# Side-chain edits in a minibinder for a bacterial RidA family protein

The target is a bacterial RidA family protein.

Target sequence: MQRVQSGRPLEKQIGFSRVVVAGDLVAVSGCAPTNPDGSSAGGDDPYEQARACLEVIKTALETAGAGLEDVYRTRMYILRAGDSKAVGRAHAEYFAGHPPASTMIVVKELLRPEWLVEIEADARVNLR

Starting binder sequence: GVFDIDISIDVRNVTREDVDRLRRANFRLHDALAEDDTLSGAERERIERLLEAFIELFKAIRKAKRNGNESPADIQAIREAYEEAERIKNQ

This is the structural model for those sequences.
């Protein structure tokens, strides 16, 4: 089983990896809307925040040799039900042609007050 | 050092063992960017270029797999991406 952390302090404090590879399965931890430097991305715009989450997911998949077309399951955790259309639009754009099984639910809060969305993904890829 | 990684493959016959080894190299480089504070700026930039080369190599391998691993064009794409990764690793 192969694991990669992204160097963020919370990964060591809580004990989680950005990506875990188990045979053909690739699990991507929940991705908050962050820029590559770790700062919050997307401003107060749930569509832009969802795009930022999905870019982090795409990069994580790439470290394991997978792409978005290999994703079979996403889960989207949003703060406000009124944001579901905007978050769904970003999701639809990223998975065009390869829609995964998906869940979108409203949660009480996310770990930072500026975050409106967090997304996790599971993929399956057999490169041989 | 961080560039002492084995990324050798036969581009015409990429095995599961090859893929696992390439993933381990990719993860090792990623960990170095995150954790190794002794890397020079030039070394960090070279790791970043090598990680980008790995992205292209895995894309070529995935495409070839989807096409049944028989297309000369797909094999050539793997070769080109592999040679670029080796070039960067050996700088």
């Amino acid at each position: 089983m192969q694991r990669v952390q992204s160097g963020r302090p919370l990964e060591k404090q809580i004990g989680f990896s950005r990506v875990v590879v188990a045979g053909d399965l690739v699990a991507v931890s929940g991705c908050a809307p962050t820029n590559p430097d770790g700062s919050s991305a997307g401003g107060d715009d749930p569509y832009e925040q969802a795009r930022a989450c999905l870019e982090v997911i795409k990069t994580a998949l790439e470290t394991a040799g997978a792409g978005l077309e290999d994703v079979y399951r996403t889960r989207m955790y949003i703060l406000r039900a009124g944001d579901s259309k905007a978050v769904g639009r970003a999701h639809a754009e990223y998975f065009a042609g390869h829609p995964p099984a998906s869940t979108m639910i409203v949660v009480k809060e996310l770990l930072r007050p500026e975050w409106l969305v967090e997304i996790e993904a599971d993929a399956r890829v057999n490169l041989r | 050092g961080v560039f002492d990684i084995d990324i050798s493959i036969d581009v015409r016959n990429v095995t599961r063992e090859d893929v696992d080894r390439l993933r381990r190299a990719n993860f090792r480089l990623h960990d170095a960017l995150a954790e190794d504070d002794t890397l020079s700026g030039a070394e960090r930039e070279r790791i970043e270029r090598l990680l980008e080369a790995f992205i292209e190599l895995f894309k070529a391998i995935r495409k070839a797999k989807r096409n049944g691993n028989e297309s000369p064009a797909d094999i050539q794409a793997i070769r080109e991406a592999y040679e670029e990764a080796e070039r960067i690793k050996n700088q």

All structures and changes in binding described here are computed predictions, not measurements.

## Step 1: D20E/R23Q/R62V

The D20E/R23Q/R62V variant is predicted to bind the target far worse than the starting design. In the binder's first helix, Asp20 makes a backbone hydrogen bond with target Gln2, while Arg23 lies against target Gln2 and Val21 and bonds to the backbone of Ala64. In the second helix, Arg62 forms salt bridges with target Glu69 and Asp70.

The variant cannot be placed reliably on the target, and the loss cannot be assigned to any one edit. The starting design is kept.

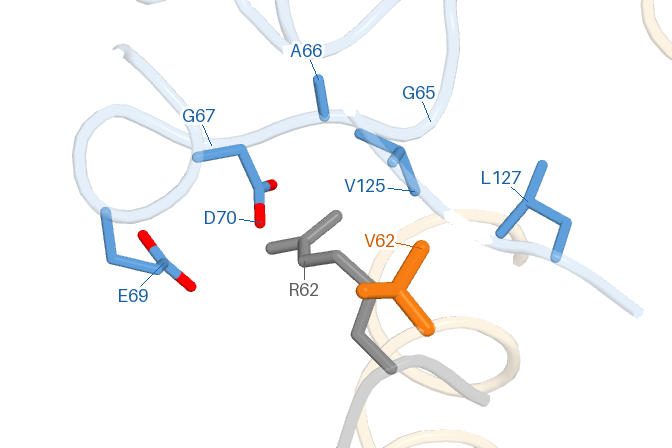
R62V near target Gly65, Ala66, Glu69, Asp70 and Leu127, with the old side chain in gray, the new one in orange and target residues in blue. Each close-up shows one of several predicted models, with close polar atoms joined by dashes; the text counts only contacts that most of the models share.

## Step 2: E35F

The E35F edit boosts predicted affinity for the target. Binder Glu35, in the first helix, forms a salt bridge with target Lys12. Phenylalanine gives this up and rests against target Gln5, Gly7 and Lys12. Glycine leaves the backbone exposed and lysine has a long hydrocarbon stem, so this patch plausibly suits a flat ring better than a charge. E35F is carried forward.

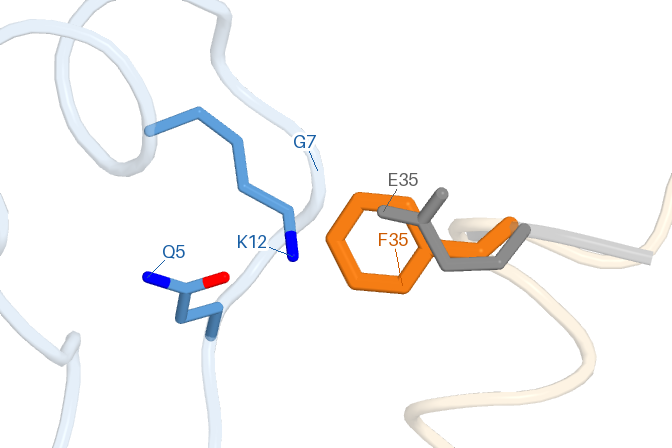
E35F beside target Gln5, Gly7 and Lys12.

## Step 3: R23E

Under R23E, computed binding is far worse than for the best design so far. Binder Arg23 touches target Gln2, Val21 and Ala64 and hydrogen-bonds to the Ala64 backbone. With glutamate, no dependable complex emerges. The shorter, negative side chain cannot donate to a backbone carbonyl and probably loses packing as well. Arg23 stays.

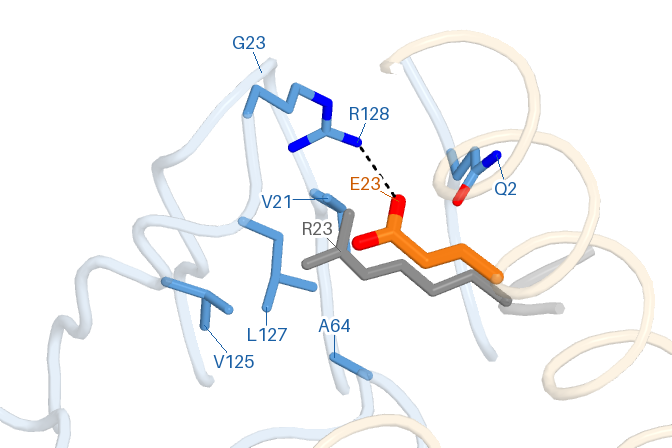
R23E with target Gln2, Val21, Ala64 and Leu127.

## Step 4: R62E

For R62E, the prediction is a large impairment. Binder Arg62 pairs with target Glu69 and Asp70, bonds to the Gly65 backbone and lies against Gly65, Ala66 and Leu127. The variant's position on the target is uncertain, but an acid facing these acidic residues would be expected to turn attraction into repulsion. The edit is dropped.

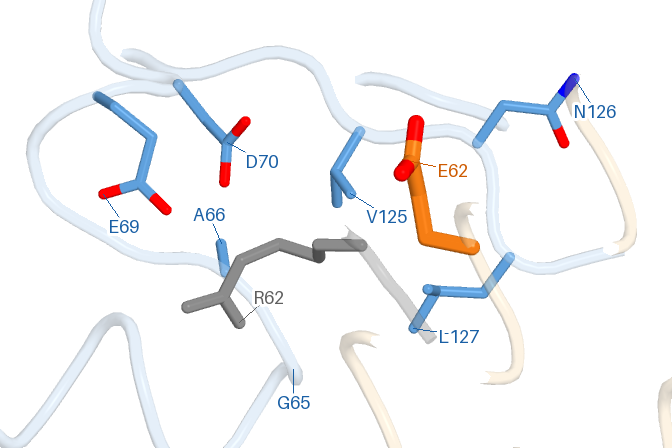
R62E near target Gly65, Ala66, Glu69 and Asp70.

## Step 5: D31E

The D31E form of the binder is predicted to grip the target more tightly. Asp31, in the binder's first helix, only grazes target Val4 and Gln5. Glutamate settles against Val4 and hydrogen-bonds to the Gln5 backbone. Since the charge is unchanged, the gain likely comes from the reach of the extra methylene group. D31E joins the best design so far.

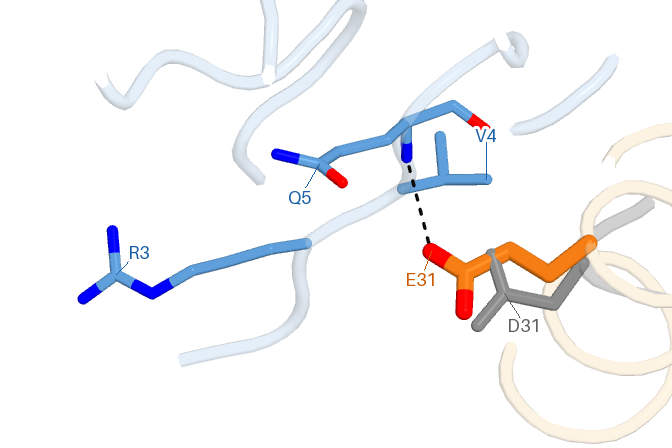
D31E alongside target Arg3, Val4 and Gln5.

## Step 6: R24E

The model says R24E strengthens the interface. Binder Arg24, also in the first helix, hardly reaches target Gln2, whereas glutamate hydrogen-bonds to it. Nearby, binder Arg23 gains a hydrogen bond to target Gln2, and binder Arg28 gains one to the backbone of target Arg3. Binder Arg16 also loses a like-charge contact with target Arg128. An acid set among the binder's arginines may help to orient them. R24E is kept.

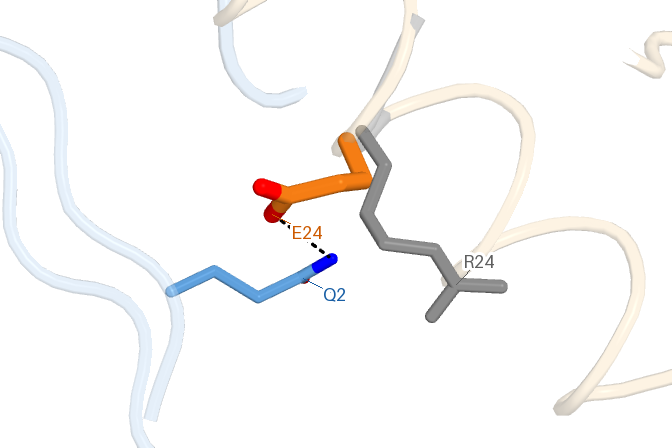
R24E next to target Gln2.

## Step 7: F27H/A34H/F35N

The F27H/A34H/F35N variant is expected to bind far worse than the best design so far. Binder Phe27 spans the target strand from Gln2 to Val4 and also meets Val21, Thr63 and Ala64. Binder Ala34 sits at the edge of target Ser6 and Gly7, and binder Phe35 covers the neighbouring patch.

No reliable arrangement is found for the variant. Replacing both phenyl rings with polar groups plausibly removes much nonpolar packing, although His34 may contribute too. None of these edits is retained.

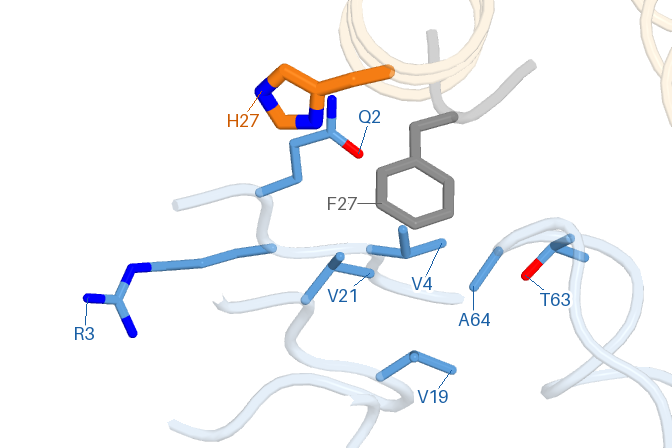
F27H among target Gln2, Arg3, Val4, Val19, Val21, Thr63 and Ala64.

## Step 8: V14P/N26S/H30T

Together, V14P/N26S/H30T raise the computed affinity. In the binder's first helix, Ser26 preserves the hydrogen bond that Asn26 makes to the backbone of target Thr63. Binder His30 leans on target Thr63, while Thr30 leans on target Val4 instead. In a binder loop, Pro14 gives up the packing and backbone hydrogen bond of Val14 with target Arg128, and elsewhere binder Ile61 leaves target Leu127.

These contacts do not readily explain the gain, and no single edit can take the credit. All three are carried forward.

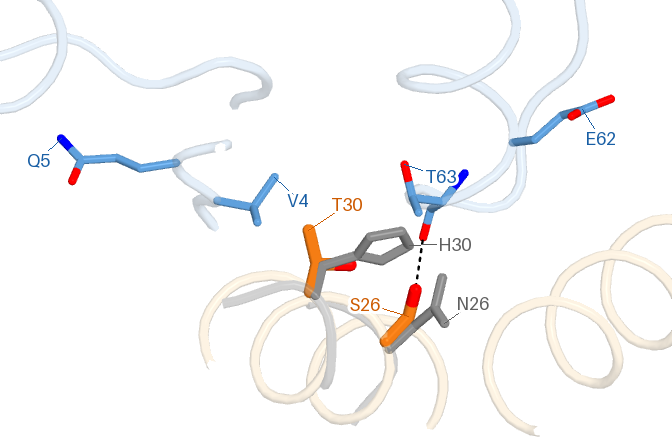
H30T and N26S with target Val4, Gln5, Glu62 and Thr63.

## Step 9: E24R/F35E/I55R

Under E24R/F35E/I55R, predicted binding is worse. In the binder's second helix, Arg55 keeps the contact of Ile55 with target Glu62 and adds a salt bridge. The other edits undo earlier gains: Arg24 loses the hydrogen bond to target Gln2, and Glu35 trades ring packing for a salt bridge with target Lys12. The reversions probably outweigh any benefit of I55R, whose separate effect is unknown. The best design so far stands.

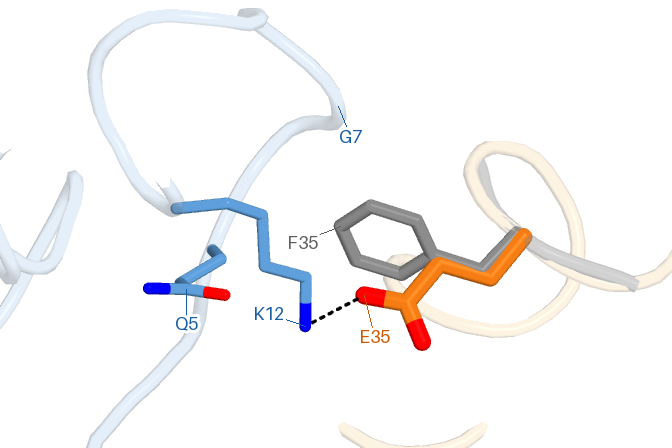
F35E beside target Gln5, Gly7 and Lys12.

## Step 10: E24N/S26Y/A34L

For E24N/S26Y/A34L, a large impairment is computed. Before the edits, binder Glu24 bonds to target Gln2, binder Ser26 bonds to the backbone of target Thr63, and binder Ala34 brushes target Ser6 and Gly7. Tyrosine and leucine may be too bulky for these sites, but without a trustworthy structure of the variant complex the cause remains open. The edits are discarded.

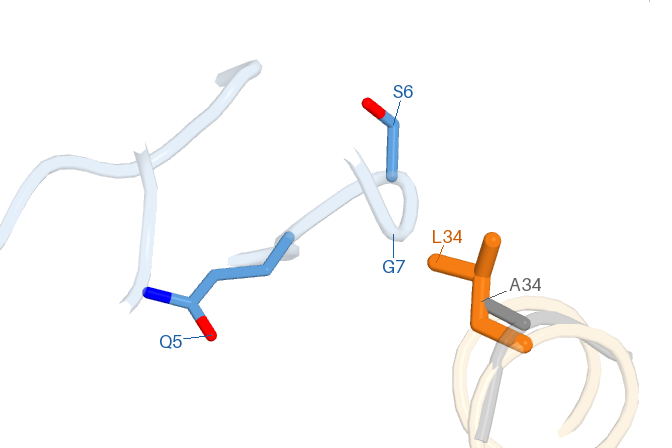
A34L, with the variant laid onto the earlier design's pose, near target Gln5, Ser6 and Gly7.

## Step 11: F35N

The F35N form is modelled as gripping the target less tightly. Where binder Phe35 covers target Gln5, Gly7 and Lys12, asparagine makes only glancing contact with Gly7 and Lys12. Both a charged and a neutral polar residue thus fall short of phenylalanine, which suggests that this site rewards a broad nonpolar surface. Phe35 remains.

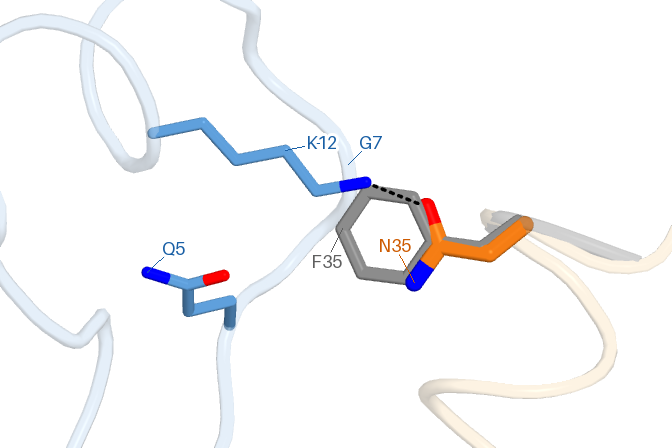
F35N with target Gln5, Gly7 and Lys12.

## Step 12: R66K

In the model, R66K leaves the interface about as strong as before. Binder Arg66, in the second helix, forms a salt bridge with target Glu69, which lysine scarcely contacts. That bridge appears dispensable, perhaps because binder Arg62 already engages the same acid. With no clear gain, Arg66 is kept.

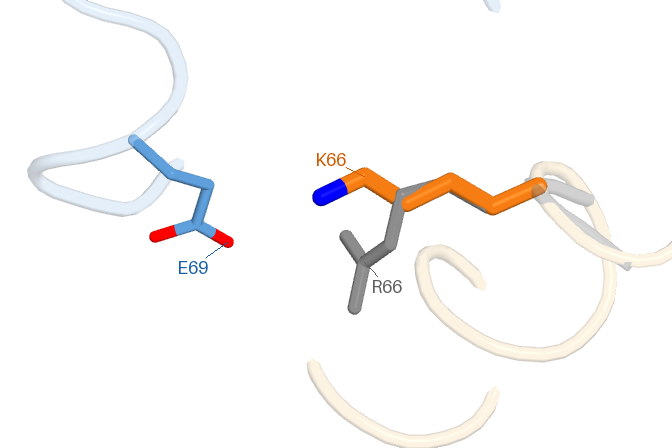
R66K next to target Glu69.

## Step 13: E31Y/F35E/N69G

The E31Y/F35E/N69G variant is predicted to bind worse. Binder Tyr31 only skims target Val4 and Gln5, losing the backbone hydrogen bond made by Glu31. Binder Glu35 again exchanges packing for a salt bridge with target Lys12. Binder position 69, in a loop, has no lasting target contact as either residue.

The changes at 31 and 35 are the likelier causes, despite a new contact between binder Ala34 and target Ser6. The set is not adopted.

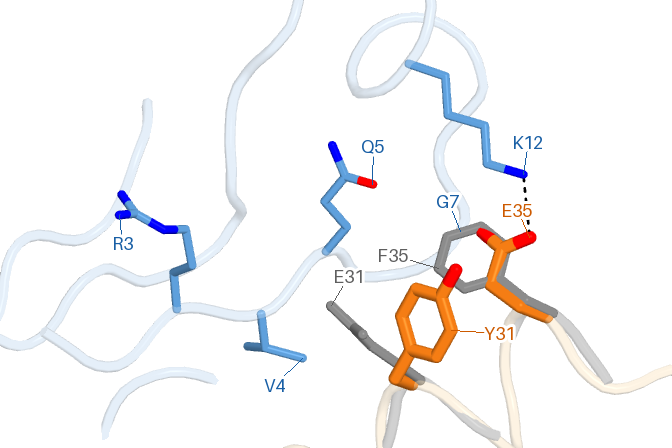
F35E and E31Y with target Arg3, Val4, Gln5, Gly7 and Lys12.

## Step 14: V2I/T30V/N67R

The V2I/T30V/N67R edits leave predicted affinity about the same. Binder positions 2, in a loop, and 67, in the second helix, form no persistent target contact before or after. Binder Val30 keeps threonine's contact with target Val4 and adds target Thr63, suggesting that the hydroxyl is not needed. The bond from binder Arg28 to target Arg3 disappears without evident net cost. The best design so far is unchanged.

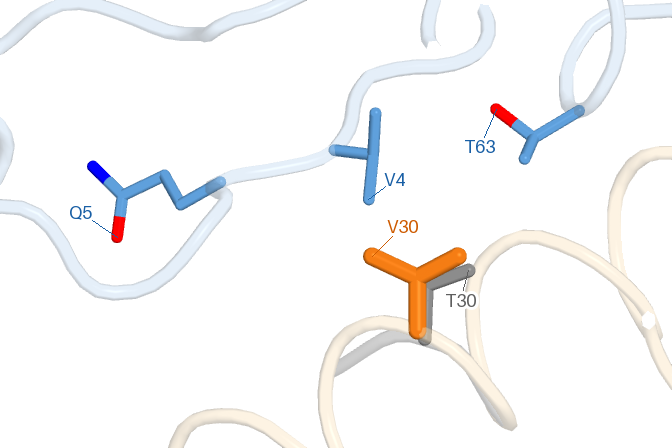
T30V near target Val4, Gln5 and Thr63.

## Step 15: T30S

Under T30S, computed binding is essentially unaffected. Lacking threonine's methyl group, binder Ser30 only brushes target Val4 and Thr63, and binder Arg62 loses its bond to the backbone of target Ala66. Packing at position 30 therefore seems to contribute little. Thr30 stays.

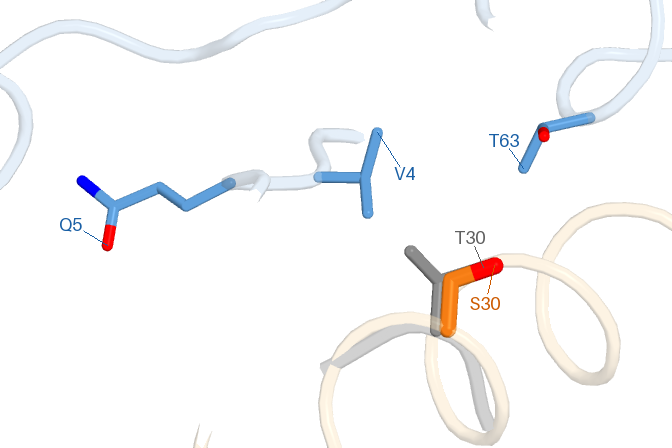
T30S near target Val4, Gln5 and Thr63.

## Step 16: E31W

For E31W, the expected result is a large impairment. Binder Glu31 rests on target Val4 and bonds to the Gln5 backbone, whereas tryptophan retains only a faint contact with Val4. The link from binder Arg28 to target Arg3 is also lost. Taken with aspartate and tyrosine, this suggests that the site needs a slender hydrogen-bond acceptor with enough reach, for which bulk is no substitute. The edit is dropped.

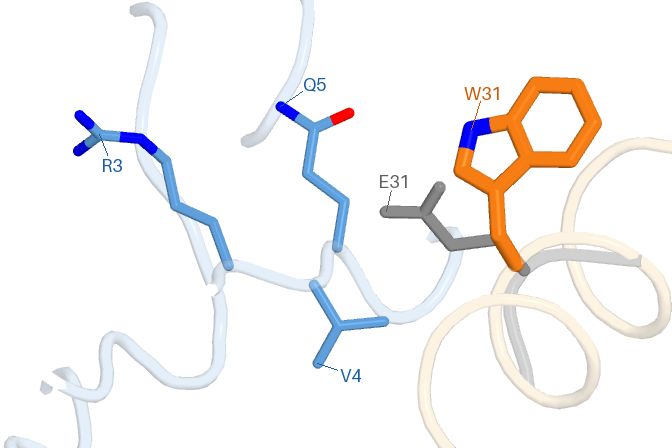
E31W alongside target Arg3, Val4 and Gln5.

## The resulting design

The best design overall comes from step 8 and carries V14P/R24E/N26S/H30T/D31E/E35F. It is predicted to bind far better than the starting design, and its interface is modelled with confidence.

Final binder sequence: GVFDIDISIDVRNPTREDVDRLREASFRLTEALAFDDTLSGAERERIERLLEAFIELFKAIRKAKRNGNESPADIQAIREAYEEAERIKNQ

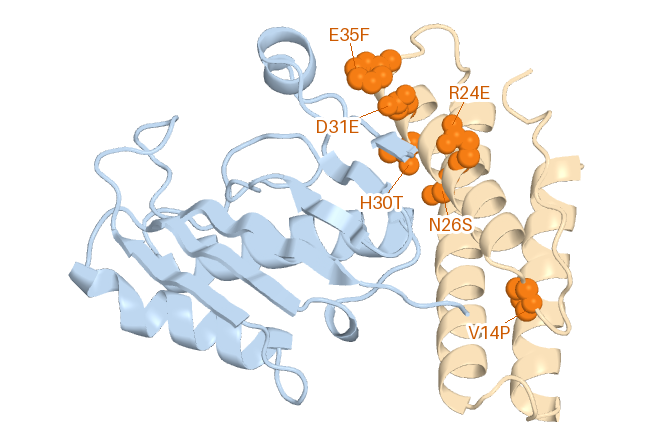
The final complex, with the target in pale blue, the binder in pale orange and side chains that differ from the start as orange spheres.

## What this target wants from a binder

The predictions favor arginine at binder positions 23 and 62. Arg23 combines packing with a hydrogen bond to the target backbone, and Arg62 also complements target Glu69 and Asp70. Phenylalanine is favored at 35, against target Gln5, Gly7 and Lys12, and probably at 27, although that position is edited only alongside others. Glutamates at 24 and 31 supply hydrogen bonds to target Gln2 and the Gln5 backbone.

Binder position 30 tolerates several small side chains, and 66 accepts lysine or arginine. Small residues look prudent at 26 and 34, on the evidence of combined edits alone. The predictions argue against acids at 23 or 62, large aromatic rings at 31, and exchanging the ring at 35 for a polar side chain, even one that forms a salt bridge.